Binding a strand edge of the DUF1573 domain

An exposed strand edge poses two chemical problems: its backbone needs hydrogen-bond partners in the right register, and the side chains alongside it need neighbours of suitable size and polarity. The target here is a DUF1573 domain-containing protein from Parabacteroides johnsonii. All structures and outcomes come from a prediction model, not from measurement, and real binding may differ.

Target sequence: MDKIEYDLGTVKEGNTKKQIITVRNTGISVFKLKGFTTSCDCTEATCDWKELQPGESGTVTVSYEAEQPGDFYRTVEIYGNIPNNSLMMSFIGTVE

Starting binder, an 82-residue miniprotein: QSREEALASIIRRIEEAYEENKDAAAAARAASGSDEDVRRGIIVFVDAAEMSLLTPKDRAELFRVARELSKRGLPVEIGVNN

Predicted starting complex, target first:
């Protein structure tokens, strides 16, 4: 419904900007990471965990490499262990 | 177990996650001393079973809370885990 857009601000051409996202499992079921889908090779998502037990937190790092001047819109979708359990993240900004 | 209890519990968990990460982000910026721009955010996962107890109005309230917290500079989103 209401989705936020992560604003990376102004990024100089040739630089990489990072968004560090803490994922917290506050339920009673294990969260199992299935992977990420990105909108372009310039956008990558990484993490060093595959599961979060109840109460655990882990970090996902999204990196955007700025190669073309202008405004940008990029996405990363994180997938979990249940059908349709995905969350789309949107990243906006301007390359100078 | 009740609808009202589930709503209150989820709101509390979102607010607690925000407060814990707000301070950690500020501490990391202060300690780094770097010119690099470090941006942060939070995704709070709740169980689908718990979310299913909520009405559409309850869910709208959850998203309103997350949106209000996000306006303070640390984005917060809610995810659903089965």
């Amino acid at each position: 419904m209401d989705k936020i857009e992560y604003d990376l601000g102004t990024v100089k051409e040739g630089n990489t900007k990072k968004q560090i996202i803490t994922v917290r499992n506050t339920g009673i079921s294990v969260f199992k990471l299935k992977g990420f889908t990105t909108s372009c090779d310039c956008t990558e998502a990484t993490c060093d965990w595959k599961e979060l037990q109840p109460g655990e937190s882990g970090t996902v790092t999204v990196s955007y490499e700025a190669e073309q001047p202008g405004d940008f819109y990029r996405t990363v979708e994180i997938y979990g262990n249940i059908p349709n359990n995905s969350l789309m993240m949107s990243f906006i900004g301007t390359v100078e | 177990q009740s609808r009202e209890e589930a709503l209150a519990s989820i709101i509390r968990r979102i607010e607690e996650a925000y407060e814990e990460n707000k301070d950690a982000a500020a501490a990391a910026r202060a300690a780094s001393g770097s010119d690099e721009d470090v941006r942060r955010g939070i995704i709070v996962f709740v169980d689908a079973a718990e979310m299913s107890l909520l009405t559409p109005k309850d869910r709208a309230e959850l998203f309103r809370v997350a949106r209000e917290l996000s306006k303070r500079g640390l984005p917060v989103e809610i995810g659903v885990n089965n």

The binder's first strand pairs with the target from Ile20 to Thr26. Its first helix reaches target Thr22, Arg24 and Thr26, and its second strand meets target Ile4 and Phe31. Each mutant is made from and compared with the template, the best design so far. Changes are carried forward only when a mutant ranks better.

The first mutant, A17P, I42L, D47V and S70P, ranks far worse. Leu42 gains packing against target Tyr6 and Ile21, but the binder shifts, losing Arg13's hydrogen bonds to target Thr26 and Glu20's salt bridge to target Arg24. Both prolines fall in helices and may distort them.

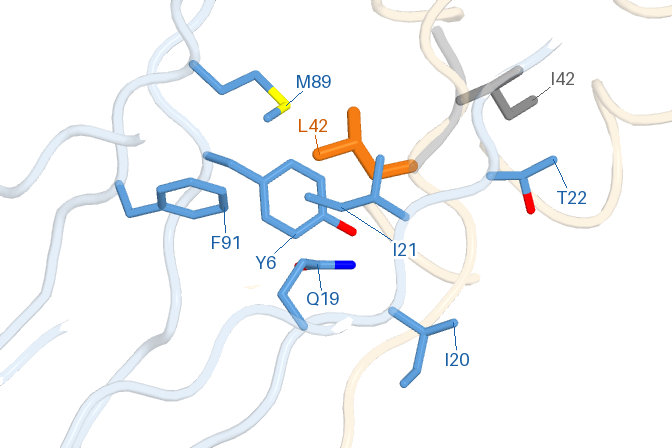
I42L near target Tyr6, Gln19 and Ile21, with the old side chain gray, the new one orange and target residues blue. Each close-up shows one of several predicted models, with close polar atoms joined by dashes; the text follows the consensus of the predictions, so the two can differ.

N21E, G41S, F45L and E77F together leave predicted affinity about level. On the first strand, Ser41 adds a hydrogen bond to target Tyr6, and Leu45 keeps the hydrophobic contact with target Val23 and Phe31. Phe77 also reaches Tyr6, while binder Arg39 leaves target Leu8. Gains and losses may cancel.

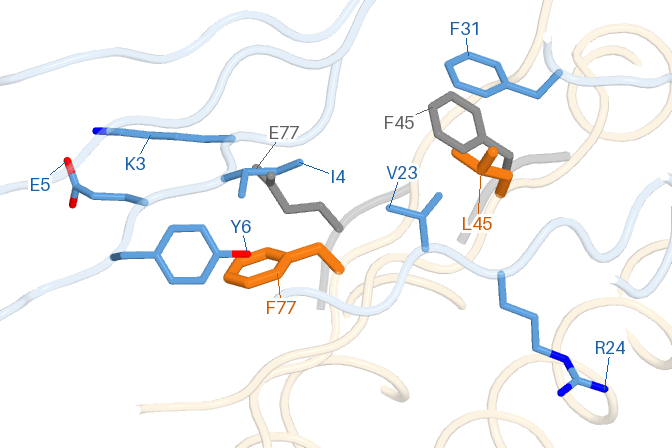
F45L and E77F with target Ile4, Tyr6, Val23 and Phe31.

With V76F and N82Y, the design ranks worse. The terminal Tyr82 adds target Asn85 to its contact with target Ile82, and Phe76 makes no lasting contact. Binder Arg39 loses target Leu8, but the cause of the decline is unclear.

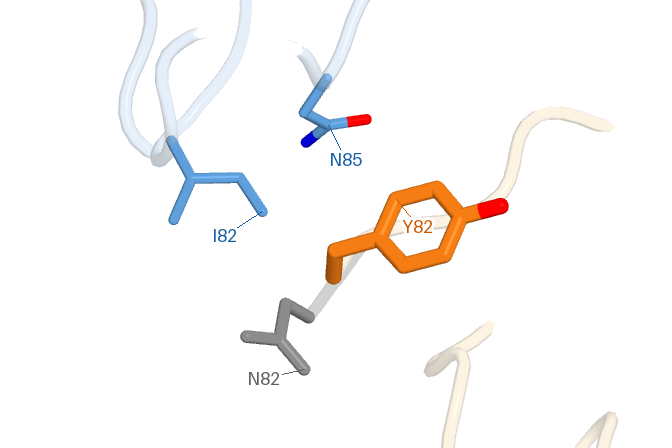
N82Y beside target Ile82 and Asn85.

Predicted affinity is lower for P75F with N82M. Phe75 lies against target Tyr6 as the proline did, and Met82 spreads over the target's loop from Asn81 to Pro83. Binder Glu77 loses target Ile4, perhaps because the loop preceding it no longer has proline's rigidity.

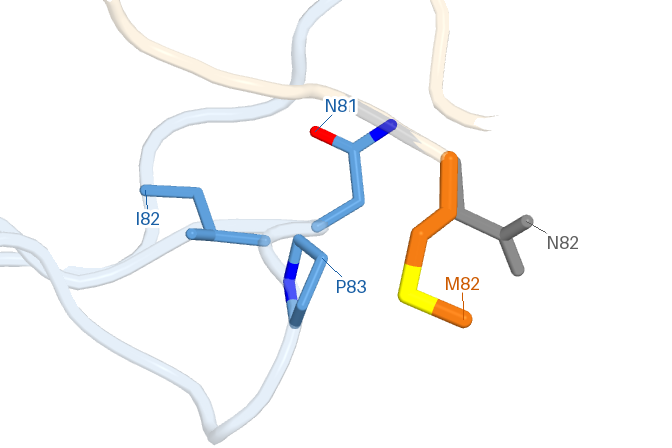
N82M against target Asn81, Ile82 and Pro83.

The pair I43V and R67N ranks worse. Val43 retains the backbone pairing and still touches target Ile21 and Leu87, while helix position 67 has no regular partner in either form. The shorter valine may fill its hydrophobic site less well, though the contacts show no clear loss.

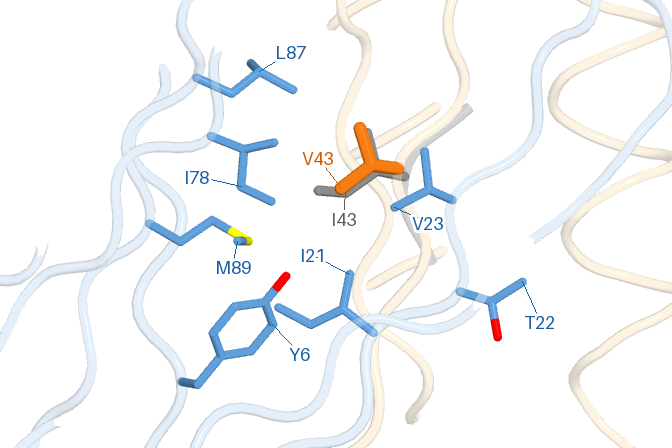
I43V among target Ile21, Val23 and Leu87.

Combining N21H, R40L, F45H and N81M gives much lower predicted affinity. His21 drops the hydrogen bond to target Thr22, and Met81 drops the one to target Val30's backbone. His45 still touches target Phe31 but not Val23, suggesting that a polar ring suits this hydrophobic patch poorly.

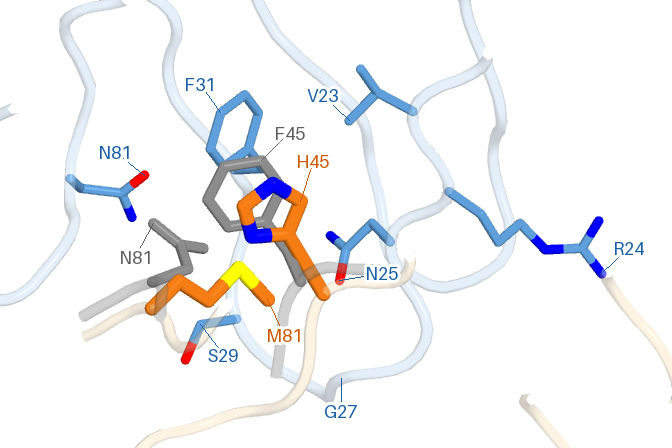
F45H and N81M near target Val23, Ser29 and Phe31.

The F45D, E77I mutant ranks far worse, and the model cannot place it reliably. In the template's arrangement, Asp45 would put a charge against target Val23 and Phe31, a plausible penalty, although Ile77 cannot be cleared of blame.

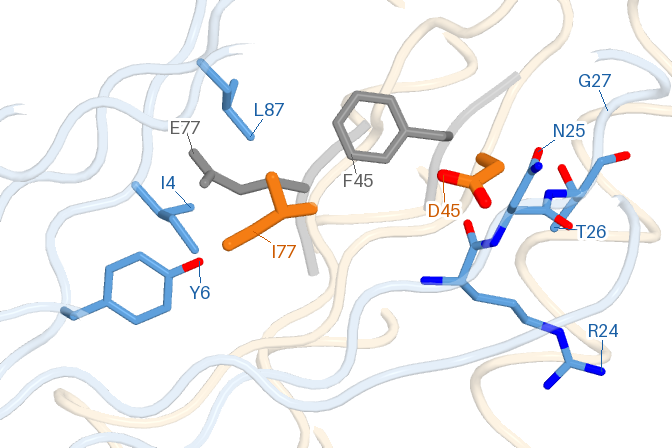
F45D and E77I laid onto the template's pose, near target Ile4, Arg24 and Thr26.

E20D with F45A lowers predicted affinity. Asp20 preserves the helix's salt bridge to target Arg24. Ala45 preserves the backbone bonds but cannot reach target Val23, which suggests that strand pairing needs the support of a larger side chain here.

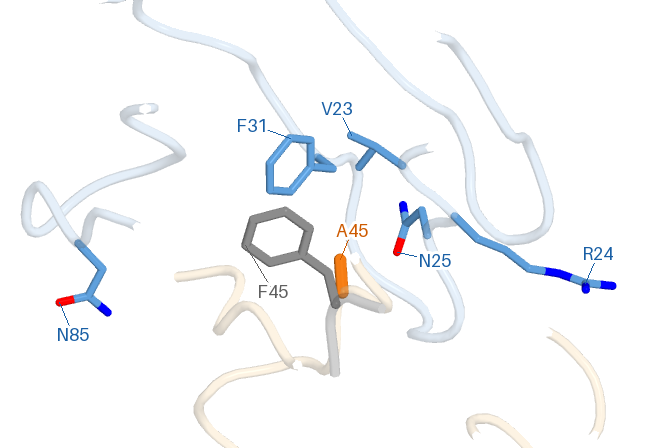
F45A near target Val23 and Phe31.

R39Y and E77V yield a design that ranks far worse. Arg39, early in the first strand, touched target Leu8 and hydrogen-bonded to its backbone. Tyr39 turns to target Tyr6 and Gln19 instead. Neither relief from the like charge of target Lys17 nor Val77's new contact with target Leu87 appears to compensate.

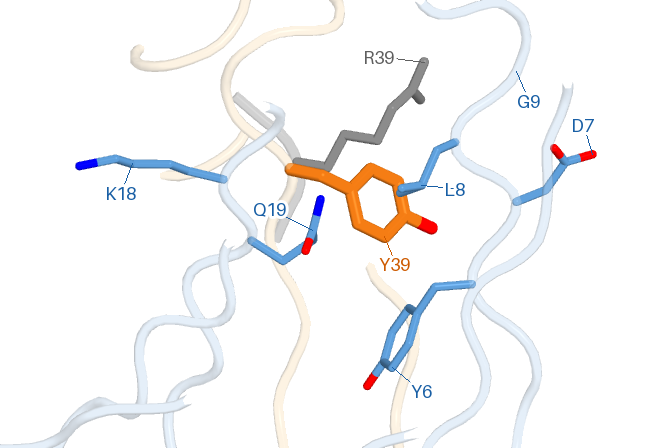
R39Y near target Tyr6, Leu8 and Gln19.

For A17D, R40H, I42K and I78V, predicted affinity is lower. Asp17 gains a salt bridge to target Arg24, His40 keeps the arginine's contacts, and Lys42 rests on target Thr22. The interface does not explain this result; the cost may lie within the binder's fold.

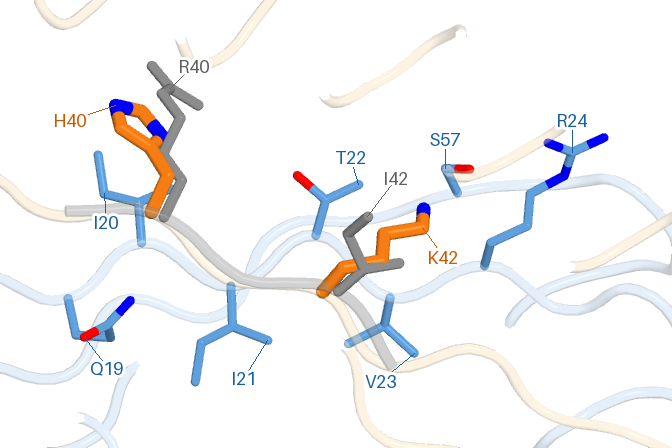
I42K and R40H near target Ile20, Thr22 and Arg24.

A mutant carrying R39V, G41L, D47V and N81L ranks far worse. Positions 39 and 41 lose their backbone bonds, and binder Arg40 pairs with target Ile20 instead as the pose shifts. New packing by Val47 and Leu81 seems a poor exchange for the original strand register.

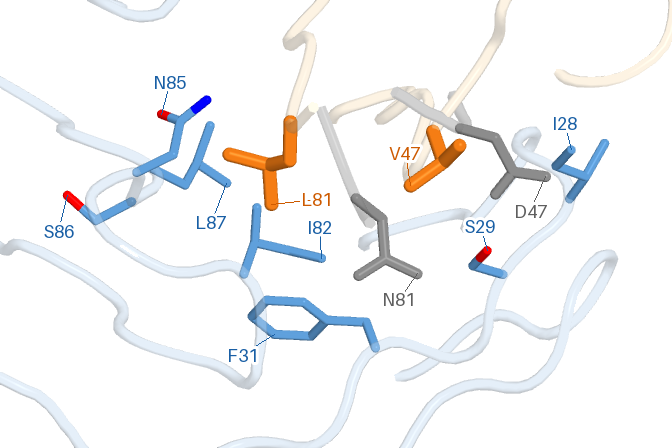
N81L and D47V with target Ile28, Ser29, Phe31 and Ile82.

R13S, A17F, D47Y and N82K bring a large drop in predicted affinity, with no dependable binding arrangement. The changes remove the Arg13 and Asp47 side chains, both of which hydrogen-bonded to the target's loop from Thr26 to Ile28. That may matter, but no single change is isolated.

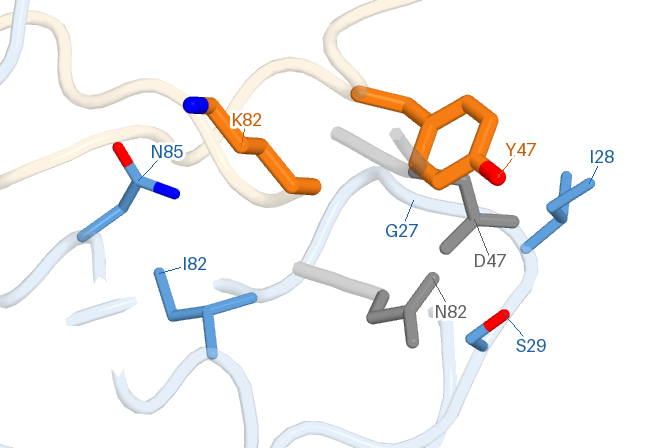
N82K and D47Y near target Ile28, Ser29 and Ile82.

The combination R13N, N21K, D37R and N82T ranks far worse. On the first helix, Asn13 and Lys21 still touch target Thr26 and Thr22 but no longer hydrogen-bond to them. Arg37 gains a backbone pairing with target Lys18, though its charge may be unwelcome near the target's lysines.

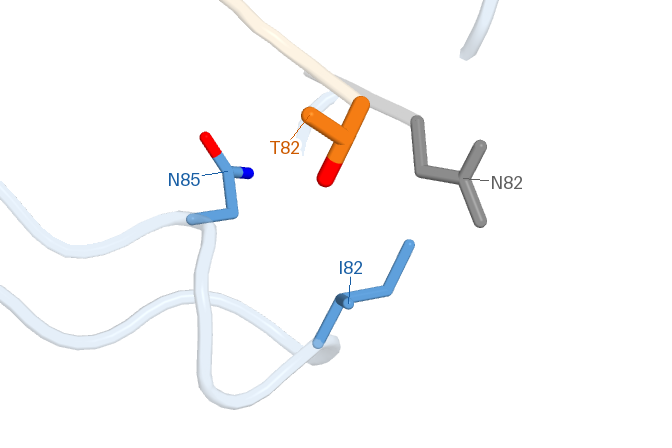
N82T beside target Ile82 and Asn85.

Predicted affinity is lower with R13A and G41Y. Tyr41 keeps the strand pairing and covers target Tyr6, Gln19 and Ile21. Ala13 cannot make the arginine's hydrogen bonds to target Thr26, a loss that may outweigh the added packing.

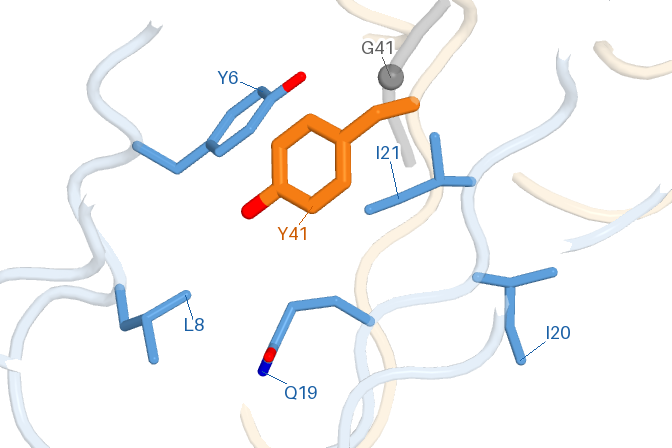
G41Y against target Tyr6, Gln19 and Ile21.

R13Q, R39P, E77K and N82D rank far worse as a set. Gln13 keeps the bond to target Thr26's backbone but not to its side chain. Pro39 has no backbone NH to donate, and both it and binder Gly41 lose their pairing with target Ile20, suggesting a disrupted strand end.

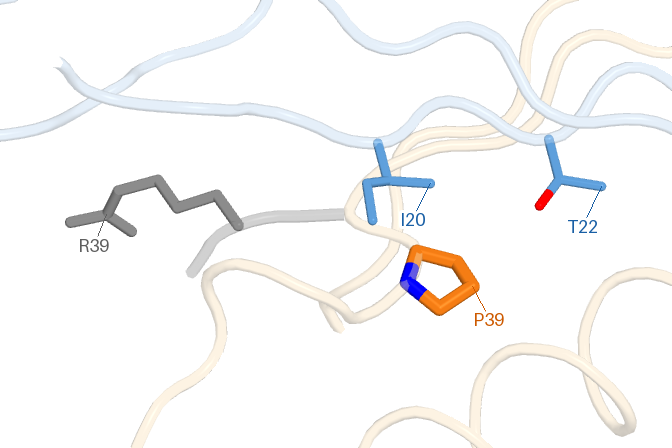
R39P near target Ile20 and Thr22, with the old binder laid onto the new pose.

Predicted affinity is much lower after R13E, G41T, I43V and R67Q. Thr41 hydrogen-bonds to target Tyr6 and Gln19, and Glu13 trades its bonds with target Thr26 for a salt bridge to Arg24. Those lost bonds and the shorter Val43, both seen in earlier lower-ranking mutants, are plausible causes.

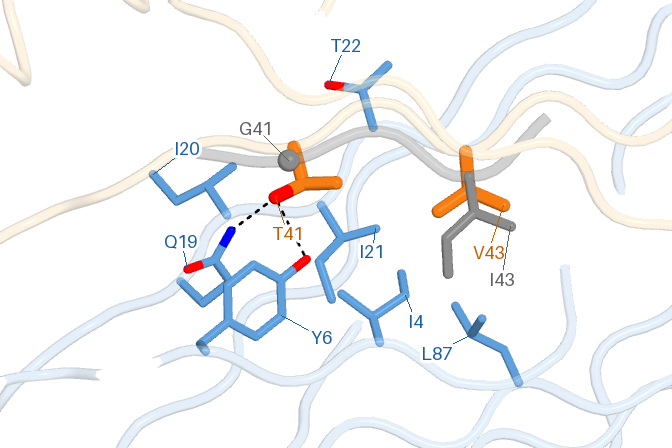
I43V and G41T with target Tyr6, Gln19, Ile21 and Leu87.

R40Y paired with I43W ranks worse. Tyr40 reproduces the arginine's contacts, and Trp43 extends to target Val23, Ile78 and Met89. The bulky ring may crowd a site suited to isoleucine, but the contacts alone do not account for the outcome.

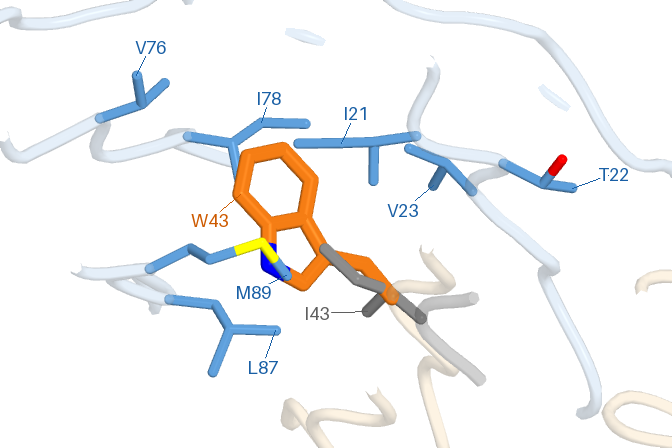
I43W among target Ile21, Val23, Ile78, Leu87 and Met89.

With G41S, F45L, F63E and G79M, predicted affinity is higher, and this mutant becomes the template. Ser41 hydrogen-bonds to target Tyr6 and Gln19, and Leu45 fits against target Val23 and Phe31. On the second strand, Met79 reaches target Phe31 and Leu87, which glycine could not, while helix residue Glu63 meets target Met1. G41S and F45L also appeared in the level mutant, so Met79 or Glu63 may supply the gain, though neither is tested alone.

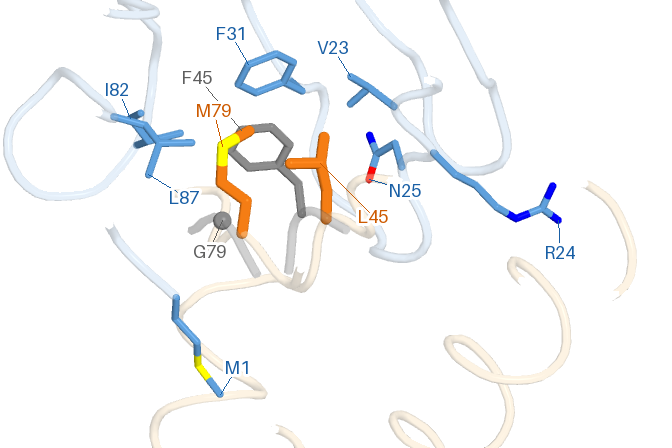
F45L and G79M with target Val23, Phe31, Ile82 and Leu87.

Adding N21E and N81I to that template ranks better, and both are kept. Binder Asn21 had only grazed target Thr22 in this background; the longer Glu21 restores a hydrogen bond. Ile81 gives up the asparagine's hydrogen bonds but lies against target Ser29 and Phe31, perhaps extending the hydrophobic cluster of Leu45 and Met79. Methionine and leucine here came in far worse mutants with other changes, so hydrophobicity at 81 is no guarantee.

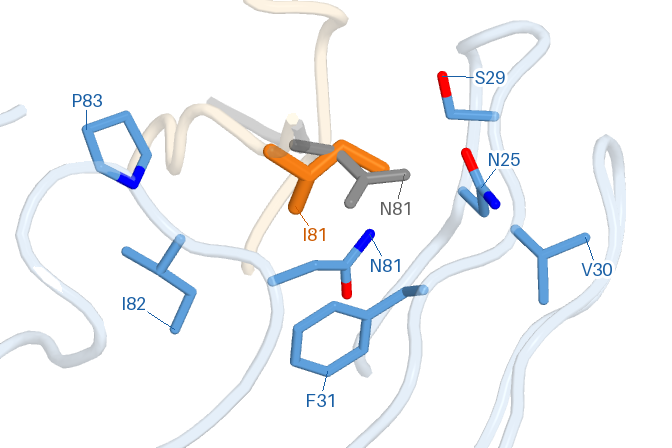
N81I near target Ser29, Val30 and Phe31.

The best design carries N21E, G41S, F45L, F63E, G79M and N81I. It ranks far better than the start, and its interface is modelled with confidence.

Final binder: QSREEALASIIRRIEEAYEEEKDAAAAARAASGSDEDVRRSIIVLVDAAEMSLLTPKDRAELERVARELSKRGLPVEIMVIN

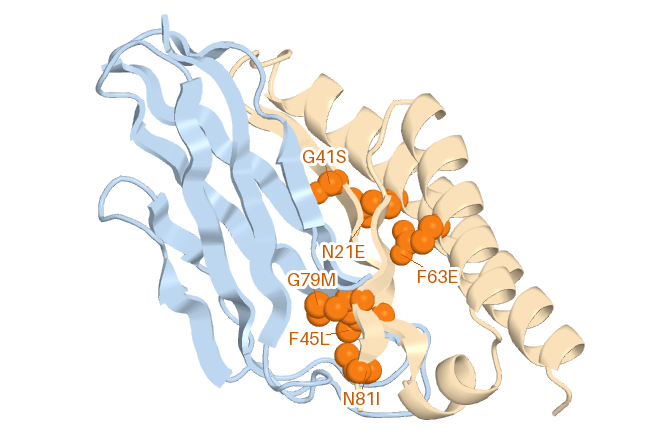
The final complex, with the target pale blue, the binder pale orange and the side chains that differ from the start as orange spheres.

The predictions favor a binder strand held in register along target Lys18 to Thr26, although the grouped changes make each side-chain preference an inference. On that strand, they favor Arg39 toward target Leu8, a small hydroxyl at 41 for target Tyr6 and Gln19, isoleucine at 43 against target Ile21, and leucine or phenylalanine at 45 against target Val23 and Phe31. Binder Met79 and Ile81 add hydrophobic cover around Phe31, and Glu63 reaches target Met1. The polar partners to keep are binder Arg13 for target Thr26, Glu20 for Arg24, Glu21 for Thr22, and Asp47 for the loop at Ile28 and Ser29. The predictions argue against replacing Arg13 or Arg39, polar or tiny side chains at 45, valine or tryptophan at 43, prolines in the helices or pairing strand, and extra packing that costs strand register.